Designing an antibody Fv against Escherichia coli YhcO

This site on YhcO, an uncharacterized protein from Escherichia coli O157:H7, poses a problem of mixed chemistry. Its helices set hydrophobic side chains among aspartates, glutamates and arginines, so a binder must cover greasy surface while accommodating charges that water already solvates well. All structures and binding changes here are computed predictions, not measurements.

Target sequence: MNIYTFDFDEIESQEDFYRDFSQTFGLAKDKVRDLDSLWDVLMNDVLPLPLEIEFVHLGEKTRRRFGALILLFDEAEEELEGHLRFNVRH

Starting Fv: VH: EVQLVQSGAEVKKPGSSVKVSCKASGGNFRNFIISWVRQAPGQGLEWMGGIIPLLDTINYAQKFQGRVTITADESTSTAYMELSSLRSEDTAVYYCARVKVSGFGAYIWGQGTLVTVSS VL: NFMLTQPHSVSESPGKTVTISCTRSSGSIGRSYMYWYQQRPGSAPTTVIYRNTERSSGVPDRFSGSIDSSSNSASLTISGLKTEDEADYYCQSSEDHSIRLVFGGGTKLTVL

Computed backbone of the complex, before any changes:
């Protein structure tokens, strides 16, 4: 299972995350632009499952700022029955 | 499996306050989105507000701004909705619901709490 | 900020098909997902359709959801009507991918 790490010391906005995510998985930039389009990508066999997504350097303020992404990946892990794994590290 | 269990029915006098609880079992409560929705007798569903404990995000419907307070206690996995300055038209069943961030729709509903406001 | 408008009531005979509409007053219906809830008398609502077209677990396949961009509306269609389908039905969407929910006024379905 490949692990893909996103470093929130370097990611400053949701737009930065969408850009980095798209680059990581070879997606066109306009394919992931918001939570709904990200969800569609996670659900539609676009990504090389099984895989793990890891968010690192999430302090308390950063967790609040990016909480909607955290919520979305938690939901995706549940929906995909663990074929997508999601972890958050401080 | 996640469940939401609400506090029991209450009878209140006009001008008083009521605080309804919504206890979650299962899942990671900090990551929940909890919405509060009420339904007056014979009427439709009316969104009152919601909370995302992870984000410290609280939103209120304009109609209830200033009278409603929504809180969460992560240590007990419980959300609360308090409605002040009660009037007879506040007689309703009050529901909590867990909302998904992937489209913002409710998928788990509490059983409802009847609040009756009468003199 | 928008409203969702539903017919107040619909009725139809057992075995027939009924369609309940939900029209968005402003902005494209496609901006947010549509949800449908069934509420039987004395009970909490239950979700029957989520994300426009997806049936909840345990919901019969005679329930279906759809979106019509040209009329800016969503529809819940129930075929093969049964007496147990008699309930109130609500559509729901959200404001711009937020926790601010918008409910339709509800539709009472009578099966005669």
């Amino acid at each position: 299972m490949n692990i893909y790490t996103f470093d929130f010391d370097e990611i400053e906005s949701q737009e930065d995350f969408y850009r980095d995510f798209s680059q990581t998985f070879g997606l066109a930039k306009d394919k992931v632009r918001d939570l709904d389009s990200l969800w569609d990508v996670l659900m539609n066999d676009v990504l090389p499952l099984p895989l793990e997504i890891e968010f690192v350097h999430l302090g308390e303020k950063t967790r609040r700022r990016f909480g909607a992404l955290i919520l979305l990946f938690d939901e995706a892990e549940e929906e995909l029955e663990g074929h997508l794994r999601f972890n958050v590290r401080h | 499996e996640v469940q939401l269990v609400q506090s029991g029915a209450e009878v209140k006098k006009p001008g008083s306050s009521v605080k309804v609880s919504c206890k979650a079992s299962g899942g990671n409560f900090r990551n929940f989105i909890i919405s509060w929705v009420r339904q007056a007798p014979g009427q439709g569903l009316e969104w009152m507000g919601g909370i995302i404990p992870l984000l410290d995000t609280i939103n209120y419907a304009q109609k209830f701004q200033g009278r409603v307070t929504i809180t969460a206690d992560e240590s007990t996995s419980t959300a609360y909705m308090e409605l002040s300055s009660l009037r007879s038209e506040d007689t309703a069943v009050y529901y909590c619901a867990r909302v998904k961030v992937s489209g913002f729709g409710a998928y788990i509903w509490g059983q409802g709490t009847l609040v009756t406001v009468s003199s | 900020n928008f409203m969702l408008t539903q017919p107040h009531s619909v009725s139809e005979s057992p075995g027939k098909t009924v369609t309940i509409s939900c029209t968005r007053s402003s902005g494209s219906i496609g901006r947010s997902y549509m949800y449908w809830y069934q509420q039987r008398p004395g009970s909490a609502p239950t979700t029957v359709i989520y994300r426009n077209t997806e049936r909840s677990s345990g919901v019969p396949d005679r329930f279906s959801g759809s979106i019509d961009s040209s009329s800016n509306s969503a529809s819940l269609t129930i075929s093969g009507l049964k007496t147990e389908d008699e309930a109130d039905y609500y559509c729901q969407s959200s404001e711009d991918h937020s926790i601010r929910l918008v409910f339709g006024g509800g539709t009472k379905l009578t099966v005669l």

Binder residues carry H: or L: for the heavy or light chain, target residues have no prefix, and numbering is sequential along each chain. Each mutant is made from the baseline, the best design so far, and compared with it.

What does H:D56E, a longer acid in CDR-H2, do?

Prediction: The edit is tolerated, and the baseline stays. Either acid lies against R64 and forms a salt bridge with it. Glutamate also comes near the like-charged E60, so its extra reach seems to offer nothing useful.

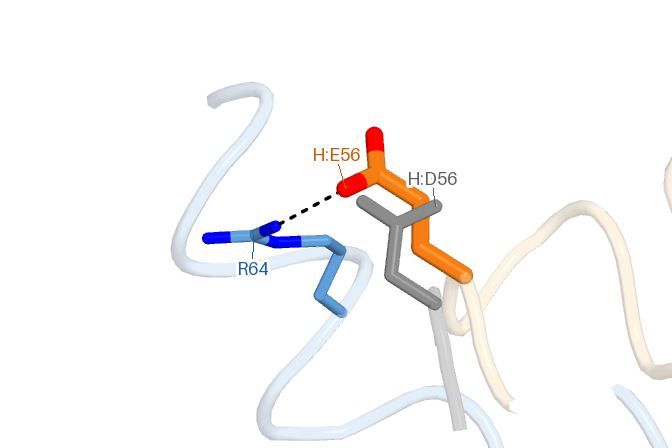
H:D56E beside R64, with the old side chain in gray, the new one in orange and the target in blue. Each close-up shows one of several predicted models, with close polar atoms joined by dashes; the text goes by what most predictions agree on, which may be fewer bonds.

How does H:S102W, which puts a large aromatic ring in CDR-H3, fare?

Prediction: Tryptophan is tolerated but not adopted. It extends serine's contact with W39 to L35, D36 and L72. The backbone hydrogen bond to E75 survives, but the side-chain one goes, and H:V101 loses touch with L72. The gains and losses may cancel.

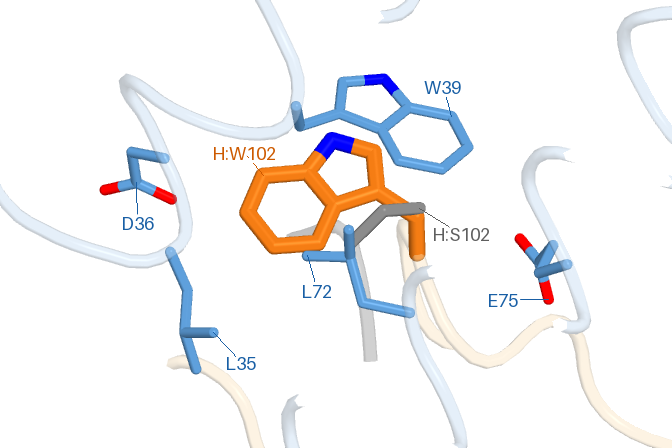
H:S102W with target residues L35, D36, W39, L72 and E75.

Does moving a side-chain branch in CDR-H2, with H:L54I, matter?

Prediction: It makes no real difference, and leucine stays. Both isomers rest against G67, I70 and L71, suggesting that this patch accepts either shape.

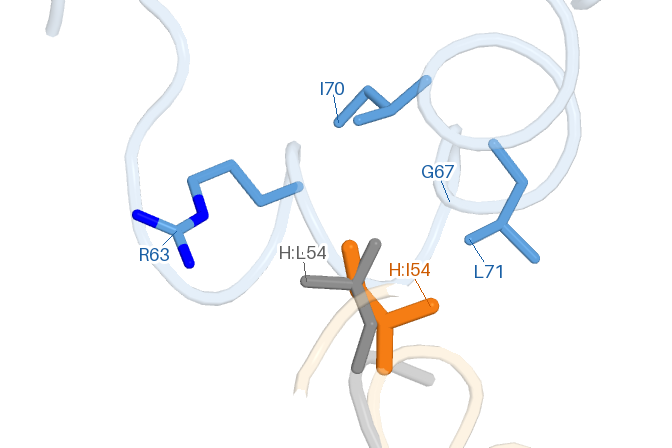
H:L54I with target residues R63, G67, I70 and L71.

What follows from L:H97K in CDR-L3?

Prediction: This mutant is advantageous and becomes the baseline. Histidine touches D36 and hydrogen-bonds to it, whereas lysine forms a salt bridge. Histidine is mostly uncharged at neutral pH, so a full positive charge probably suits the carboxylate better.

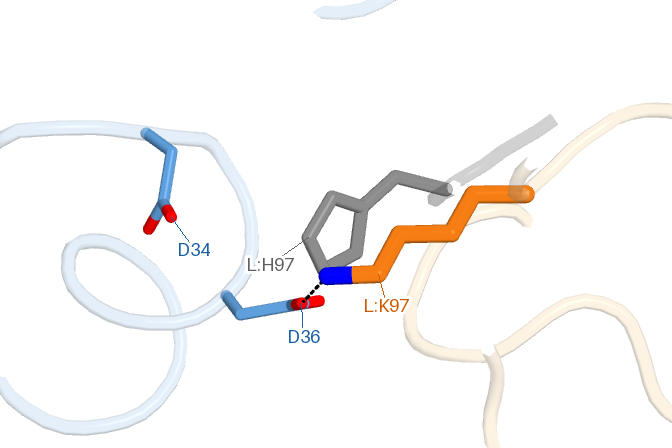
L:H97K with target residues D34 and D36.

What about a lysine in CDR-H1, through H:N28K?

Prediction: The change is tolerated and is not carried forward. Asparagine only grazes D74, while lysine forms salt bridges with D74 and E77. Elsewhere H:L54 gains a backbone hydrogen bond to R63, but H:D56 loses its bridge to R64, which may offset the new pairings.

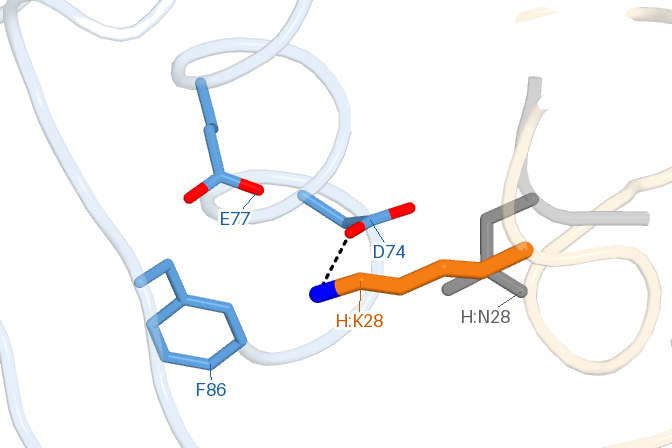
H:N28K with target residues D74, E77 and F86.

How does the design respond when H:R30S removes a charge from CDR-H1?

Prediction: Serine is tolerated, leaving the baseline as it is. In that baseline the arginine sits near the like-charged R63, and serine makes no lasting target contact. Removing the possible repulsion brings no net benefit, even with new light-chain contacts to D36 and E79.

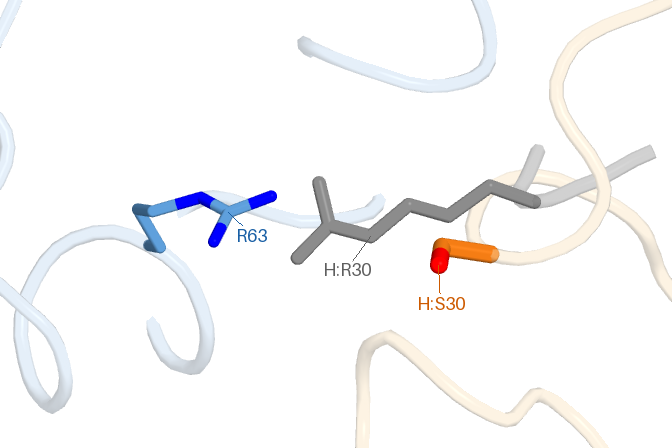
H:R30S with target residue R63.

What happens when H:N28I makes a CDR-H1 position hydrophobic?

Prediction: The effect is neutral, so asparagine remains. Either residue merely brushes D74, and isoleucine appears to find nothing to bury itself against. The bridge from H:D56 to R64 disappears without evident cost.

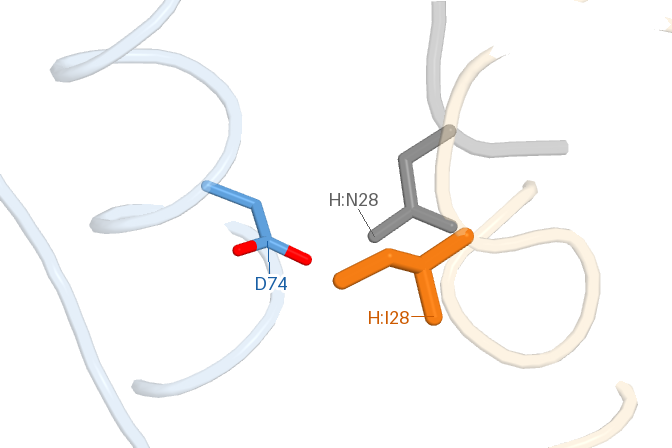
H:N28I with target residue D74.

What does H:V101I, one added carbon in CDR-H3, do?

Prediction: Isoleucine is advantageous and joins the baseline. Like valine, it nestles against L71, L72 and E75 and hydrogen-bonds to E75 through the backbone. It may fill the space by the leucines more snugly, although its unchanged partners do not themselves explain the gain.

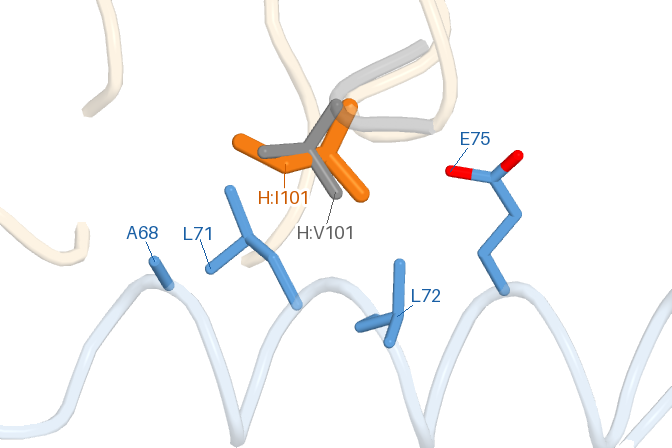
H:V101I with target residues A68, L71, L72 and E75.

How does L:Y33F, which removes a hydroxyl from CDR-L1, turn out?

Prediction: The swap is tolerated but not kept. Both rings lean on D36. Tyrosine's hydrogen bond to D40 in the starting design is already absent from the baseline, which may be why the hydroxyl is dispensable.

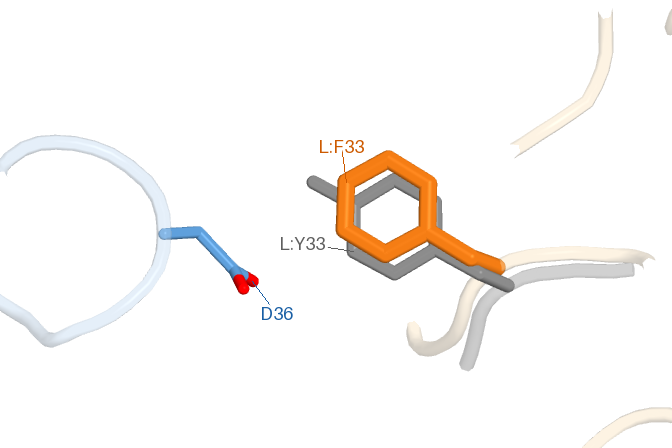
L:Y33F with target residue D36.

What comes of H:R98N at the base of CDR-H3?

Prediction: The edit is slightly advantageous, and this mutant becomes the baseline. Arginine forms a salt bridge with E78, while asparagine has no stable contact with the target. H:K100 switches its own bridge from E79 to E78, so that acid keeps a partner, perhaps in a more comfortable arrangement.

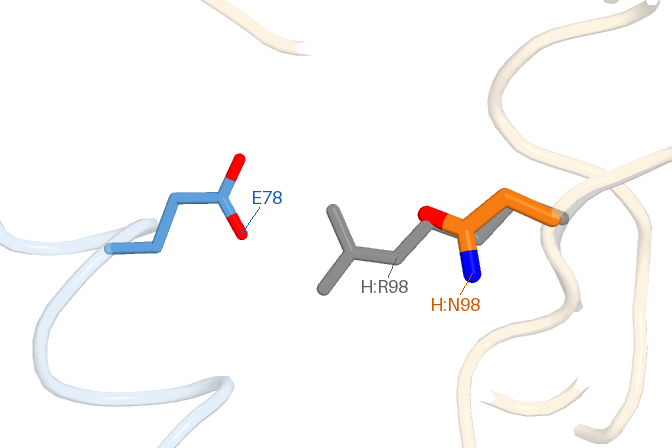
H:R98N with target residue E78.

How does H:L54I in CDR-H2 behave on the present baseline?

Prediction: It is again tolerated and again left out. Isoleucine keeps leucine's contacts with R63, I70 and L71 and adds G67, while H:D56 comes near the like-charged E60. The same result in both backgrounds suggests that branching matters little here.

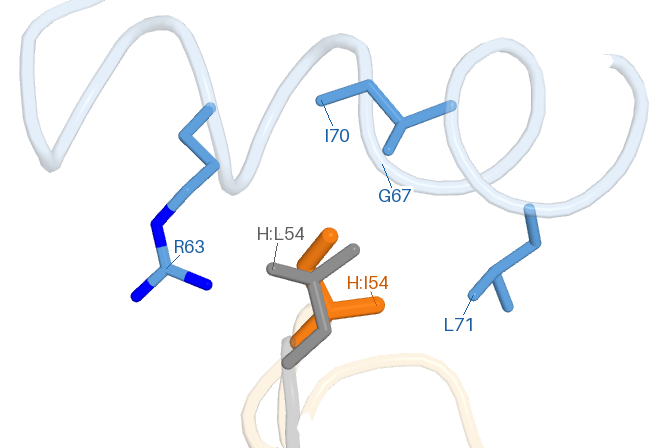
H:L54I alongside target residues R63, G67, I70 and L71.

What does H:S102Y, a ring bearing a hydroxyl, bring to CDR-H3?

Prediction: Tyrosine is tolerated, and serine stays. The ring meets D36, W39 and L72 and hydrogen-bonds to D36, but serine's side-chain bond to E75 is lost. H:I101 also gives up A68 and L72. As with tryptophan, a bulky residue seems to win surface at its neighbor's expense.

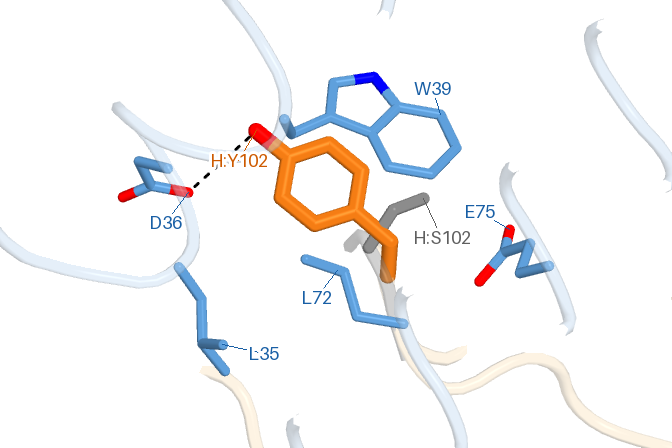
H:S102Y with target residues L35, D36, W39, L72 and E75.

What if L:R51L places a leucine in CDR-L2?

Prediction: The edit is severely damaging and is discarded. Arginine lies against W39 and forms a salt bridge with D40, whereas leucine keeps only the W39 contact. Like charges also approach, L:E54 near E79 and H:R30 near R64. Touching the tryptophan is apparently not enough without a positive charge for the surrounding acids.

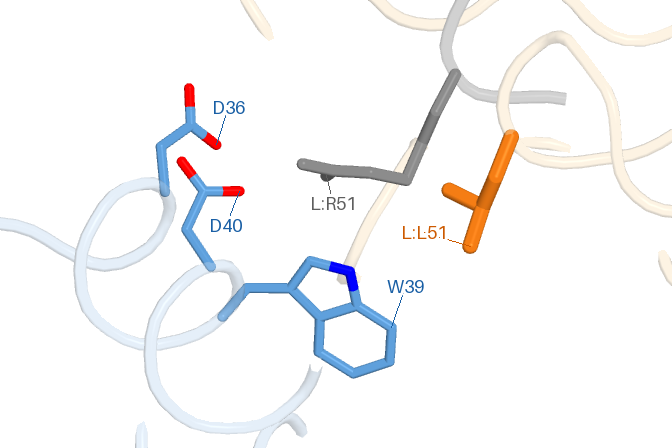
L:R51L with target residues D36, W39 and D40.

How does H:L55E, an acid in place of a CDR-H2 leucine, fare?

Prediction: Glutamate is tolerated, with no change of baseline. It preserves the contact with G67 and adds a hydrogen bond to the backbone of A68, so this position seems not to need a hydrophobe. L:R51 loses its D40 bridge here without a net penalty, suggesting that its charge matters more than that particular pairing.

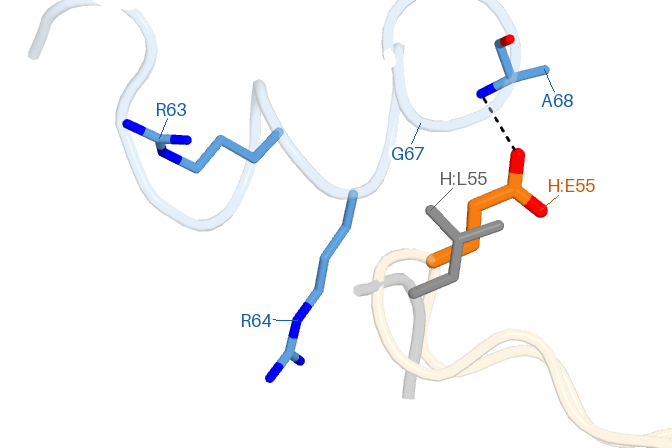
H:L55E with target residues R63, R64, G67 and A68.

What is the effect of L:K97N in CDR-L3?

Prediction: Asparagine is damaging, so lysine is retained. A hydrogen bond to D36 replaces lysine's close contact and salt bridge, and L:R51 shifts from D40 to E75 and E79. Histidine and asparagine both hydrogen-bond to D36 and both trail lysine, which points to charge as the useful property.

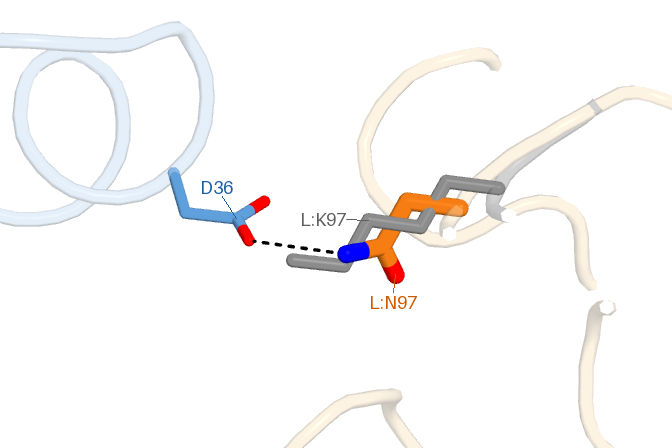
L:K97N with target residue D36.

What does H:K100N do in CDR-H3?

Prediction: This change is damaging, and the baseline stands. Asparagine still touches E75 but lacks lysine's salt bridge to E78. With H:R98 already replaced, that acid probably has no positive partner left. The lost contacts of H:N31 with D74 and H:D56 with R64 may add to the cost.

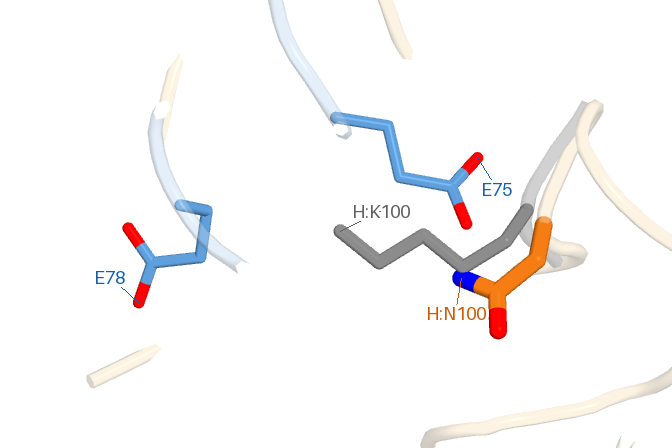
H:K100N with target residues E75 and E78.

The best design overall is H:R98N/H:V101I/L:H97K, a combination predicted to be strongly advantageous over the start, with a confidently modelled interface.

Final Fv: VH: EVQLVQSGAEVKKPGSSVKVSCKASGGNFRNFIISWVRQAPGQGLEWMGGIIPLLDTINYAQKFQGRVTITADESTSTAYMELSSLRSEDTAVYYCANVKISGFGAYIWGQGTLVTVSS VL: NFMLTQPHSVSESPGKTVTISCTRSSGSIGRSYMYWYQQRPGSAPTTVIYRNTERSSGVPDRFSGSIDSSSNSASLTISGLKTEDEADYYCQSSEDKSIRLVFGGGTKLTVL

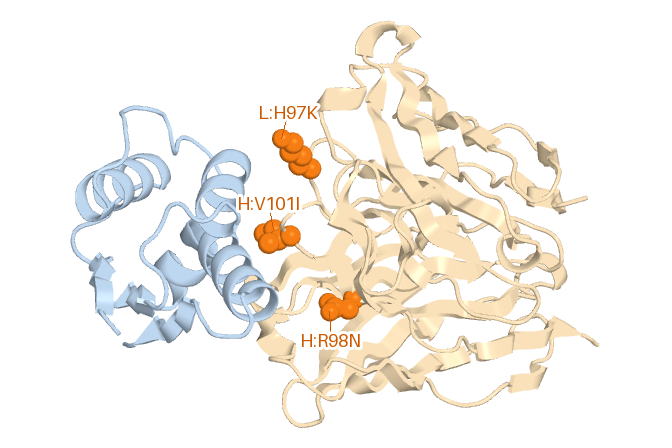
The whole final complex, with the target in pale blue, the binder in pale orange and the side chains that differ from the start as orange spheres.

Against this target, the predictions favor a hydrophobic center flanked by well-placed positive charges. At the center, isoleucine is preferred to valine at H:101, where it covers A68, L71 and L72. H:I33 also meets L71, and either leucine or isoleucine at H:54 covers I70 and L71. A small serine at H:102 suffices to touch W39 and hydrogen-bond to E75. Around them, the favored charges are L:K97 by D36, H:K100 by E78 and especially L:R51 by W39 and D40.

The edits to avoid are those that put neutral residues at these charged positions. Positive charge is not rewarded everywhere, however: adding it at H:28 or removing it at H:30 changes little, and removing it at H:98 helps slightly. Aromatic bulk at H:102 and glutamate at H:55 or H:56 bring no predicted gain in binding, so each new contact is best judged together with whatever it displaces.